# Fitting a nanobody to an RNA 2',3'-cyclic phosphodiesterase

Our target is an RNA 2',3'-cyclic phosphodiesterase from Vibrio. The site we are looking at is built mostly from strands and their neighbouring loops, and it mixes aromatic side chains with charges of both signs.

Target sequence: MRLFFALTFDASAKAKIRQAQEILAQKRSSGRKTRASNFHITLAFIGEATHEEMNKLVRILQQVITRCEYVVVDHYGSFRQSSGQLAWLGISENPELGRLQNELRHKLTKNGFITESHKYLPHITIARHVDRHVRLDQLPIISLHLPINSIALMESKFVGGKLVYHVIDELLC

Starting nanobody: QVQLQESGGGLVQPGGSLRLSCAASGSLSDYIQYGWYRQPPGKQREWVATIRRTGSKRYADSVKGRFAISRDNAKNTVYLQMNDLKPEDTAVYYCNADGEEDNSWGQGTQVTVSS

Folding the sequences together gives this model.
Amino acid sequence: MRLFFALTFDASAKAKIRQAQEILAQKRSSGRKTRASNFHITLAFIGEATHEEMNKLVRILQQVITRCEYVVVDHYGSFRQSSGQLAWLGISENPELGRLQNELRHKLTKNGFITESHKYLPHITIARHVDRHVRLDQLPIISLHLPINSIALMESKFVGGKLVYHVIDELLC
Amino acid sequence: QVQLQESGGGLVQPGGSLRLSCAASGSLSDYIQYGWYRQPPGKQREWVATIRRTGSKRYADSVKGRFAISRDNAKNTVYLQMNDLKPEDTAVYYCNADGEEDNSWGQGTQVTVSS
């Protein structure tokens, strides 16, 4: 099963994210929109895990102390990929989010899990395959206050050809 | 989305070896990890091995000590060295590129282990 840790949003916060996504979607060649049900902020990517490893990850989640009550989206950005741009909403500096991610990474490493973060860049993915000539830095200035719904252990899987994220366990905020 | 092309499958006797290759259309570092999966006849696809862009490797218990995953960043290619092959290793082998929200599969290469 493919697993990752994320911050989740309720429907109200997802509606705000969708409004910011629509600004990009009005651009020509703005790629494929992320489904609103899939909006999240990744904390740590685990990848392929056994059921025993999932049980360890659930226990690690339950030990997380740091909380991040909200984030502020303040810009658009992208990662360059061979198929175009992965467009995202950027998170303004948030010390509590940084401490949360660092706590989780430390606990994962101590329990034998490998993580990627030398430099954590929190973001909300909103579109893929955006044409590489689309200028994300020319989109309107945004400021969105987004309350966090939970810290979750998520399963990534395809159901009927659609990418679906399932909550395995979560800590409500 | 990266394009993936597997090669190196074929027919081999029990105890034999094969090396599978997965050529990627872009940099391997664009994805957090690459993996090999297999689908035996009449069974569901199962995980075989994973390599992270950090170089960290993981294997399914059924292949530990017999299979080795590796990557060549200069050639944008991932390999699966399969040694001491058994009839139960018969499957279509798929390469996978895995990211947080992006997942790409090759078309697969057939491996048949038979007398």

Numbering runs sequentially along each chain, rather than following an antibody scheme. Every structure and every change in binding comes from a computer model's assessment of predicted interfaces, and none is measured. We compare each candidate with the working design, the best one up to that point.

## 1. Asp98 to Tyr and Asp102 to Gln

We begin in the nanobody's CDR3, changing Asp98 to Tyr and Asp102 to Gln, and the candidate ranks worse. Originally, Asp98 forms a salt bridge with the target's Arg2, and Asp102 lies against its Arg128. The candidate has no reliable predicted pose. Removing two negative charges beside arginines is a plausible cause, though we cannot separate their effects.

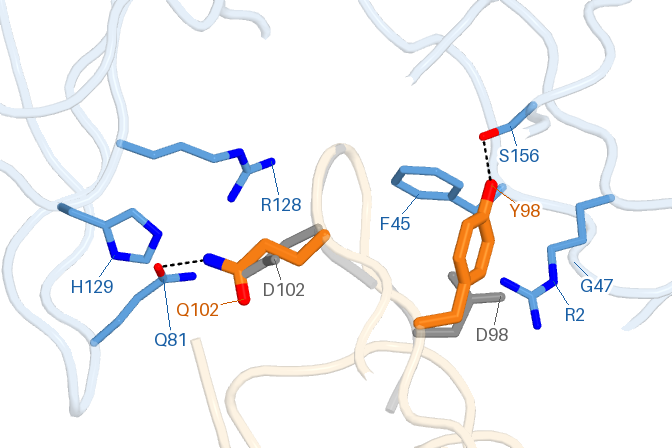
Asp98 to Tyr and Asp102 to Gln near target Arg2, Phe45 and Arg128, with old side chains gray, new ones orange and target residues blue. In every panel, a dashed line is a polar contact in that particular model; the text goes by what most predictions agree on, which may be fewer bonds.

## 2. Asp30 to His and Asp98 to Arg

Changing Asp30 to His in CDR1 and Asp98 to Arg in CDR3 is predicted to be harmful. Asp30 only grazes the target's Gln81 and Ser82, whereas Arg98 would put a positive charge beside target Arg2. Repulsion is a reasonable suspicion, but the model finds no dependable placement to inspect.

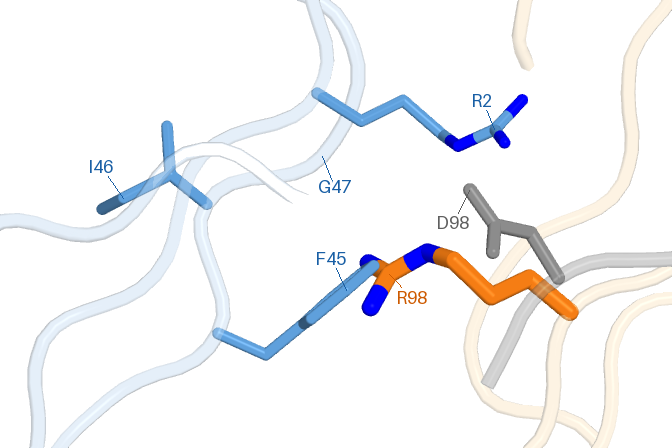
Asp98 to Arg, overlaid on the earlier pose, with target Arg2 and Phe45.

## 3. Ile32 to Phe

A single CDR1 change, Ile32 to Phe, is expected to reduce affinity. The isoleucine rests on the target's Phe45, and with phenylalanine the pose becomes uncertain. Two aromatic rings can pack well, but perhaps this arrangement leaves too little room. The starting sequence remains our working design.

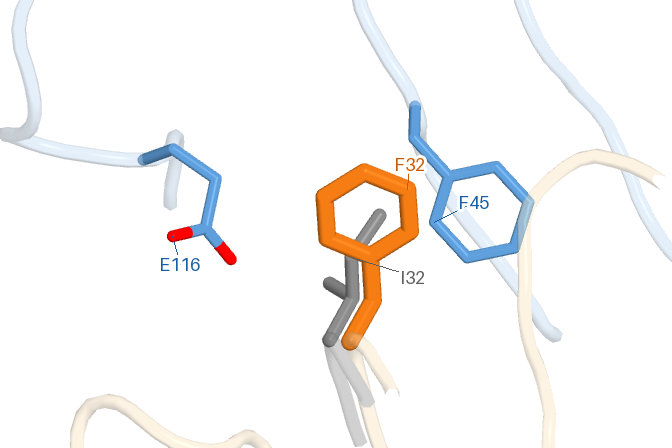
Ile32 to Phe beside target Phe45 and Glu116.

## 4. Gln33 to Ser and Asn103 to Lys

With Gln33 to Ser in CDR1 and Asn103 to Lys in CDR3, we expect a weaker binder. Gln33 packs against target Phe45, and Asn103 against target Phe158. Serine has less reach, and lysine brings a charge to an aromatic contact. Either might matter, and no trustworthy complex emerges to tell us which.

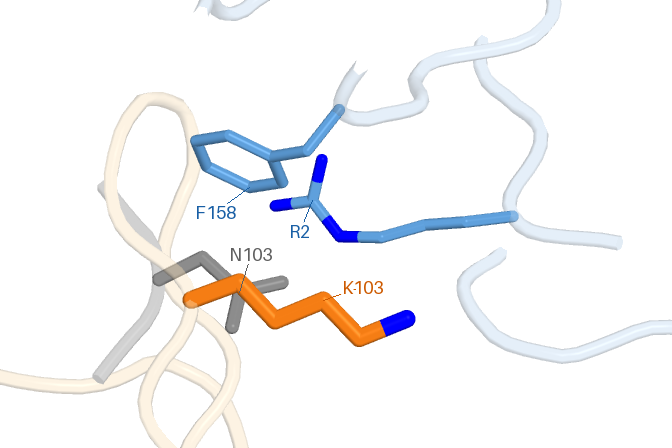
Asn103 to Lys near target Arg2 and Phe158.

## 5. Ile32 to Val and Glu100 to Arg

Next come Ile32 to Val in CDR1 and Glu100 to Arg in CDR3, which together rank worse. Both original residues touch the target's Phe45, and Glu100 also hydrogen-bonds to its Thr42. Shortening one side chain while lengthening the other and reversing its charge may disturb that shared patch. The binding mode is unresolved, and we keep neither change.

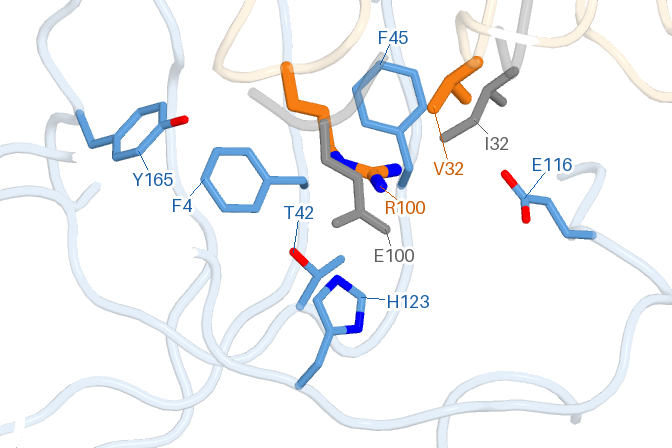
Glu100 to Arg and Ile32 to Val around target Thr42, Phe45 and Glu116.

## 6. Arg52 to Tyr and Asp102 to Tyr

Changing Arg52 to Tyr in CDR2 and Asp102 to Tyr in CDR3 is expected to enhance affinity. Arg52 gives up a salt bridge to target Glu116 and hydrogen bonds to the backbone of target Phe45 and Ile46; its replacement packs against Glu116. Position 102 leaves target Arg128, meets Phe158 and bonds to Arg2 through its own backbone.

The whole nanobody shifts. Its Trp47 reaches target Ile114 and its Thr54 bonds to target Glu116, while its Gln1 and Tyr37 lose hydrogen bonds. Broader packing may outweigh the lost polar contacts, though neither tyrosine can claim the credit alone. Both enter the working design.

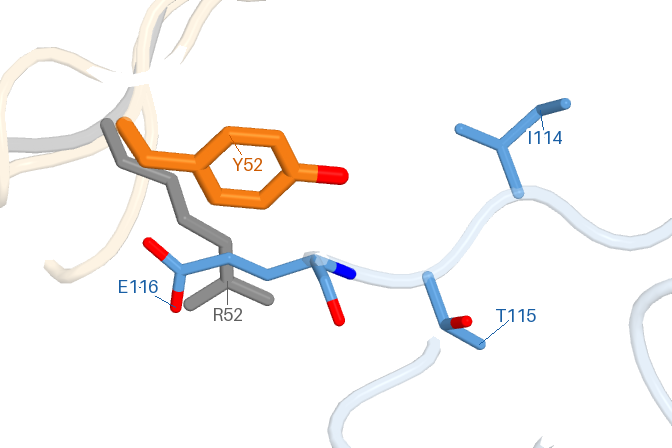
Arg52 to Tyr near target Ile114, Thr115 and Glu116, with the old binder overlaid on the new pose.

## 7. Asp98 to Trp and Tyr102 to Trp

Two CDR3 changes, Asp98 to Trp and Tyr102 to Trp, are predicted to be harmful. Trp98 lies against the target's Arg2, Phe45 and Gly47, but lacks the aspartate's salt bridge to Arg2 and its bond to the Glu48 backbone. Position 102 trades target Arg2 and Phe158 for Gln81, and as the pose moves, CDR2 loses contacts with target Glu116. Larger rings apparently do not repay those losses, so we leave them out.

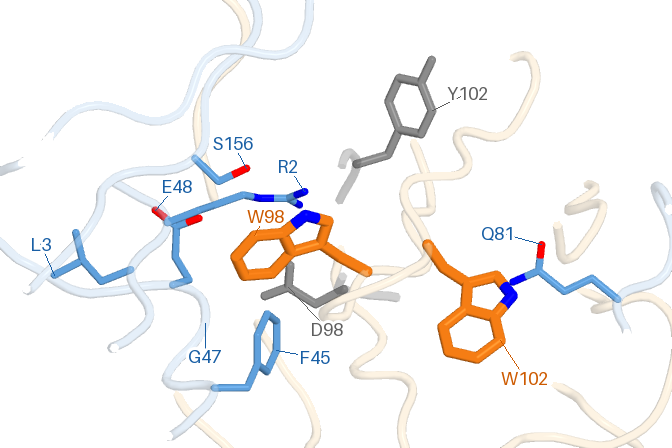
Asp98 to Trp and Tyr102 to Trp among target Arg2, Phe45, Gly47 and Gln81.

## 8. Ser29 to Thr and Ser56 to Tyr

Pairing Ser29 to Thr in CDR1 with Ser56 to Tyr in CDR2 gives a candidate that ranks far worse. Ser29 hydrogen-bonds to the backbone of target Ser82, while Ser56 just brushes target Glu116 and His118. The model can no longer place the nanobody with confidence. Tyrosine may be too bulky beside that loop, although the threonine could also contribute.

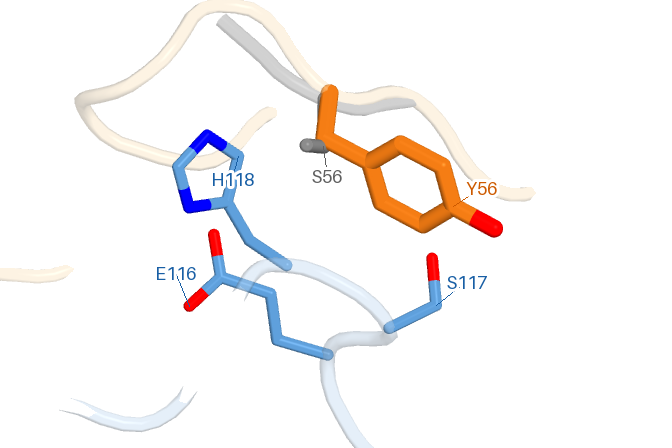
Ser56 to Tyr, overlaid on the earlier pose, with target Glu116, Ser117 and His118.

## 9. Gly99 to Val

In CDR3, Gly99 to Val is predicted to be harmless, with no real gain. The glycine's backbone bond to target Arg2 gives way to faint contacts with target Gln81, Leu86 and Arg128. In a shifted pose, the nanobody's Tyr37 and Trp47 engage target Glu48 and its Arg53 pairs with target Glu116, while its Tyr52 and Thr54 let go of Glu116. These exchanges seem to cancel, and glycine stays.

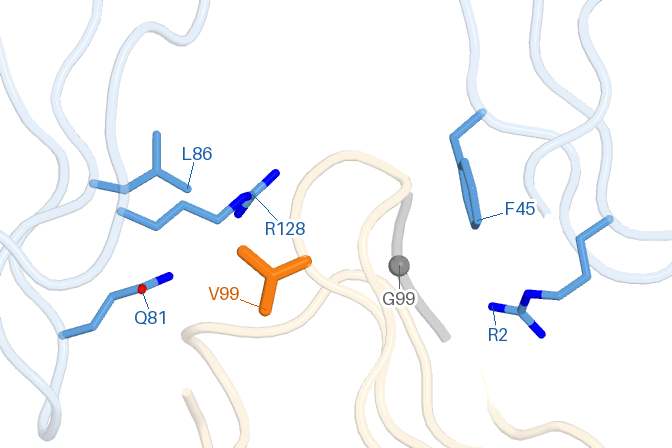
Gly99 to Val with target Arg2, Gln81, Leu86 and Arg128.

## 10. Ser56 to Arg

Ser56 to Arg, alone in CDR2, is expected to reduce affinity sharply. Serine makes only glancing contact with target Glu116 and His118, yet arginine leaves no convincing pose, despite that nearby negative charge. Alongside the tyrosine candidate, this suggests that position 56 has little tolerance for large side chains. We discard the change.

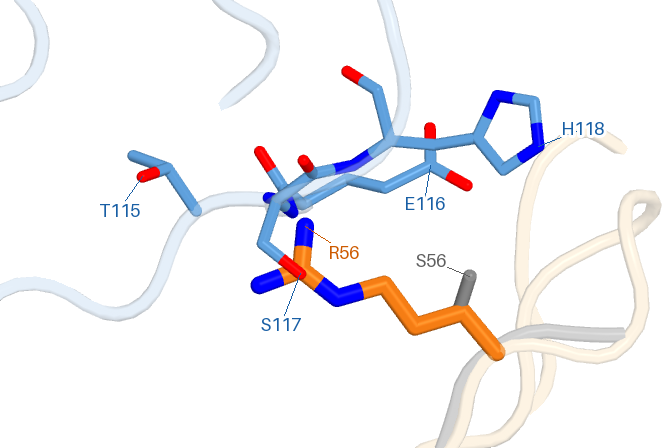
Ser56 to Arg, overlaid on the earlier pose, beside target Thr115 through His118.

## 11. Gln33 to Lys and Arg53 to Ala

The candidate with Gln33 to Lys in CDR1 and Arg53 to Ala in CDR2 is expected to be a weaker binder. Position 33 exchanges packing on target Phe45 for a hydrogen bond to the target's Ile46 backbone. Position 53 loses a marginal contact with target Phe79, and the nanobody's Tyr102 comes off target Phe158. Reduced contact with these rings may explain the result, and the working design stands.

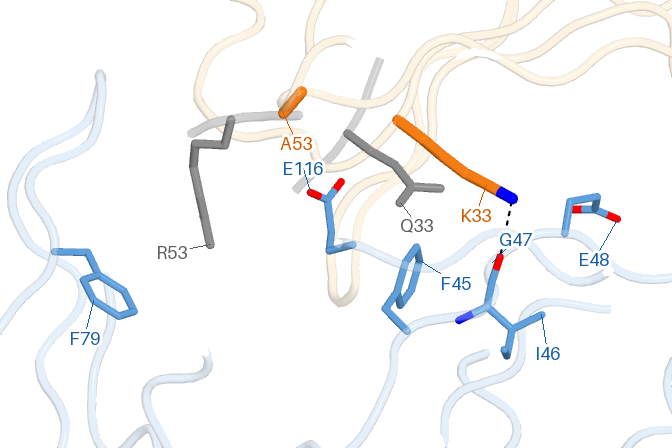
Gln33 to Lys and Arg53 to Ala near target Phe45, Ile46 and Phe79.

## 12. Ser56 to Thr and Gly99 to Ser

Ser56 to Thr in CDR2 and Gly99 to Ser in CDR3 together rank better. Thr56 only skims target Ser117, and Ser99 keeps the backbone bond to target Arg2. The gains appear elsewhere: the nanobody's Tyr52 bonds to the backbone of target Ile114 and its Glu100 meets target Phe4, although its Arg58 loses a bond to target Thr115. These small side chains may help settle the loops, but their own contacts explain little. We carry both forward.

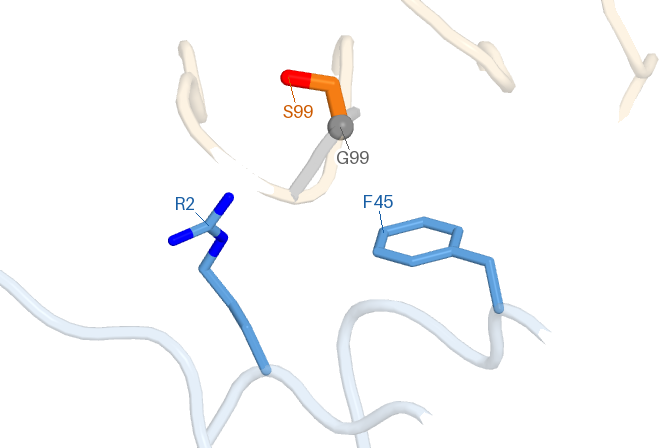
Gly99 to Ser beside target Arg2 and Phe45.

## 13. Glu101 to His

Changing Glu101 to His in CDR3 is predicted to be very helpful. The glutamate forms salt bridges with the target's Arg32 and Arg128. Histidine instead packs among the target's Phe79, Leu86 and His123, hydrogen-bonds to His123, and bonds to Arg128 through its own backbone. A ring that can both pack and hydrogen-bond seems well suited to this partly hydrophobic spot.

The pose also shifts, so that the nanobody's Gln33 and Tyr37 bond to target Glu48, while its Asp30 releases target Ser82 and its Gln33 leaves target Phe45. His101 joins the working design.

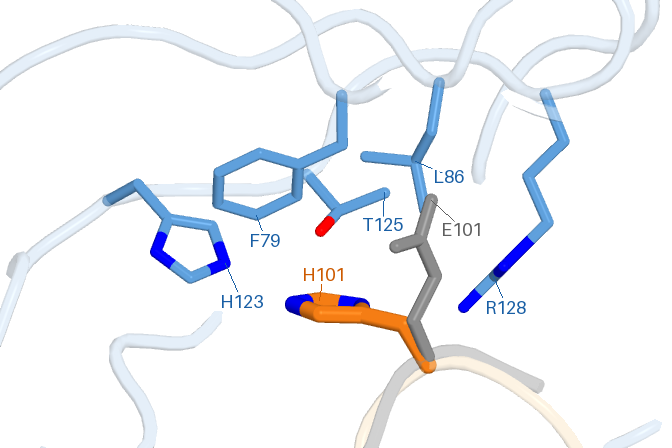
Glu101 to His with target Phe79, Leu86, His123 and Arg128, the old binder overlaid on the new pose.

## 14. Ser99 to Asp and His101 to Asp

With Ser99 to Asp and His101 to Asp in CDR3, we expect a much weaker binder. Ser99 bonds to target Arg2, and His101 nestles against target Phe79, Leu86 and His123; their replacements yield no credible pose. The ring is gone, and the nanobody now has four consecutive acids from 98 to 101. Lost packing and crowded charge could both contribute, and we retain serine and histidine.

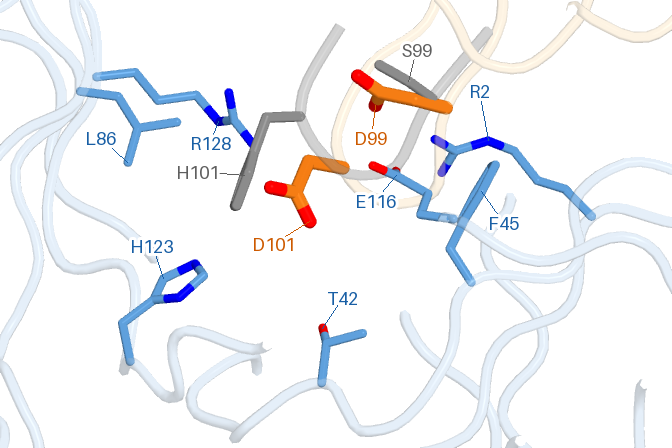
His101 to Asp and Ser99 to Asp, overlaid on the earlier pose, near target Arg2, Leu86, His123 and Arg128.

## 15. Ile32 to Phe and Thr54 to Asp

Ile32 to Phe in CDR1, now with Thr54 to Asp in CDR2, ranks about the same. Phe32 keeps the contacts with target Phe45 and Glu116 and adds Ile114 and Thr115, while position 54 still hardly reaches target Ile114. The nanobody's Arg53 gains a salt bridge to target Glu116, but its Gln33 loses both bonds to the target backbone. Phenylalanine's earlier cost therefore seems to depend on the surrounding pose and sequence. Neither change is adopted.

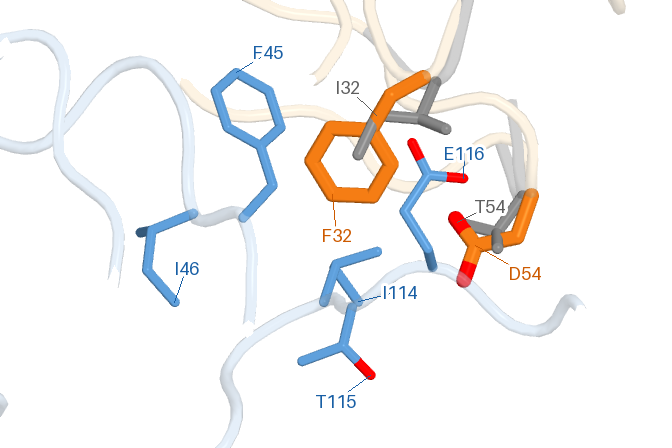
Ile32 to Phe and Thr54 to Asp near target Phe45, Ile114, Thr115 and Glu116.

## 16. Arg53 to Ser

Arg53 to Ser in CDR2 is predicted to be harmless, without improving the working design. Arginine only grazes target His118, and serine makes no lasting contact. This side chain appears dispensable in the present pose, which hints that Lys33 was the costlier change in candidate 11, although that was a different background.

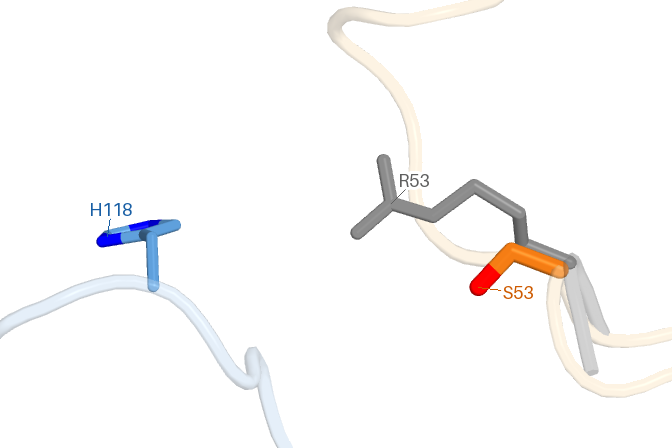
Arg53 to Ser near target His118.

## What this target wants from a binder

The best design is candidate 13, carrying Tyr52, Thr56, Ser99, His101 and Tyr102. It ranks far better than the start, and its predicted interface is confident.

Final nanobody: QVQLQESGGGLVQPGGSLRLSCAASGSLSDYIQYGWYRQPPGKQREWVATIYRTGTKRYADSVKGRFAISRDNAKNTVYLQMNDLKPEDTAVYYCNADSEHYNSWGQGTQVTVSS

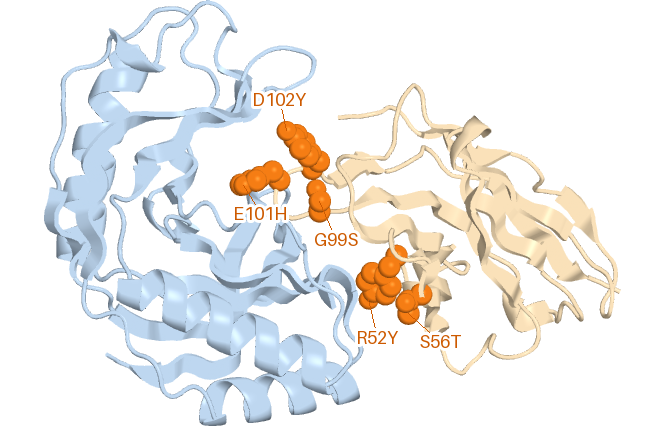
The final complex, with the target pale blue, the binder pale orange and side chains that differ from the start as orange spheres.

The predictions favor an interface centred on CDR3. The clearest single gain is histidine at 101, offering a ring and a hydrogen bond to the target's Phe79, Leu86 and His123 patch. Asp98 supplies a negative charge for target Arg2, Ser99 adds a backbone bond to it, and Glu100 engages target Thr42 and Phe45. Every candidate that replaces Asp98 or Glu100 ranks worse, though always with a second change.

Around that core, the model favors hydrophobic packing from position 32 onto target Phe45, and the pair of tyrosines at 52 and 102, which end up at target Ile114 and the Arg80 backbone. The nanobody's Gln33, Tyr37 and Arg58 provide hydrogen bonds around target Glu48, with Trp47 packing alongside and Arg58 also pairing with target Glu53.

Finally, the predictions favor keeping position 56 small, while 53 looks permissive. They argue against bulk at 56, giving up the acid at 98, and crowding CDR3 with acids at the expense of the histidine ring.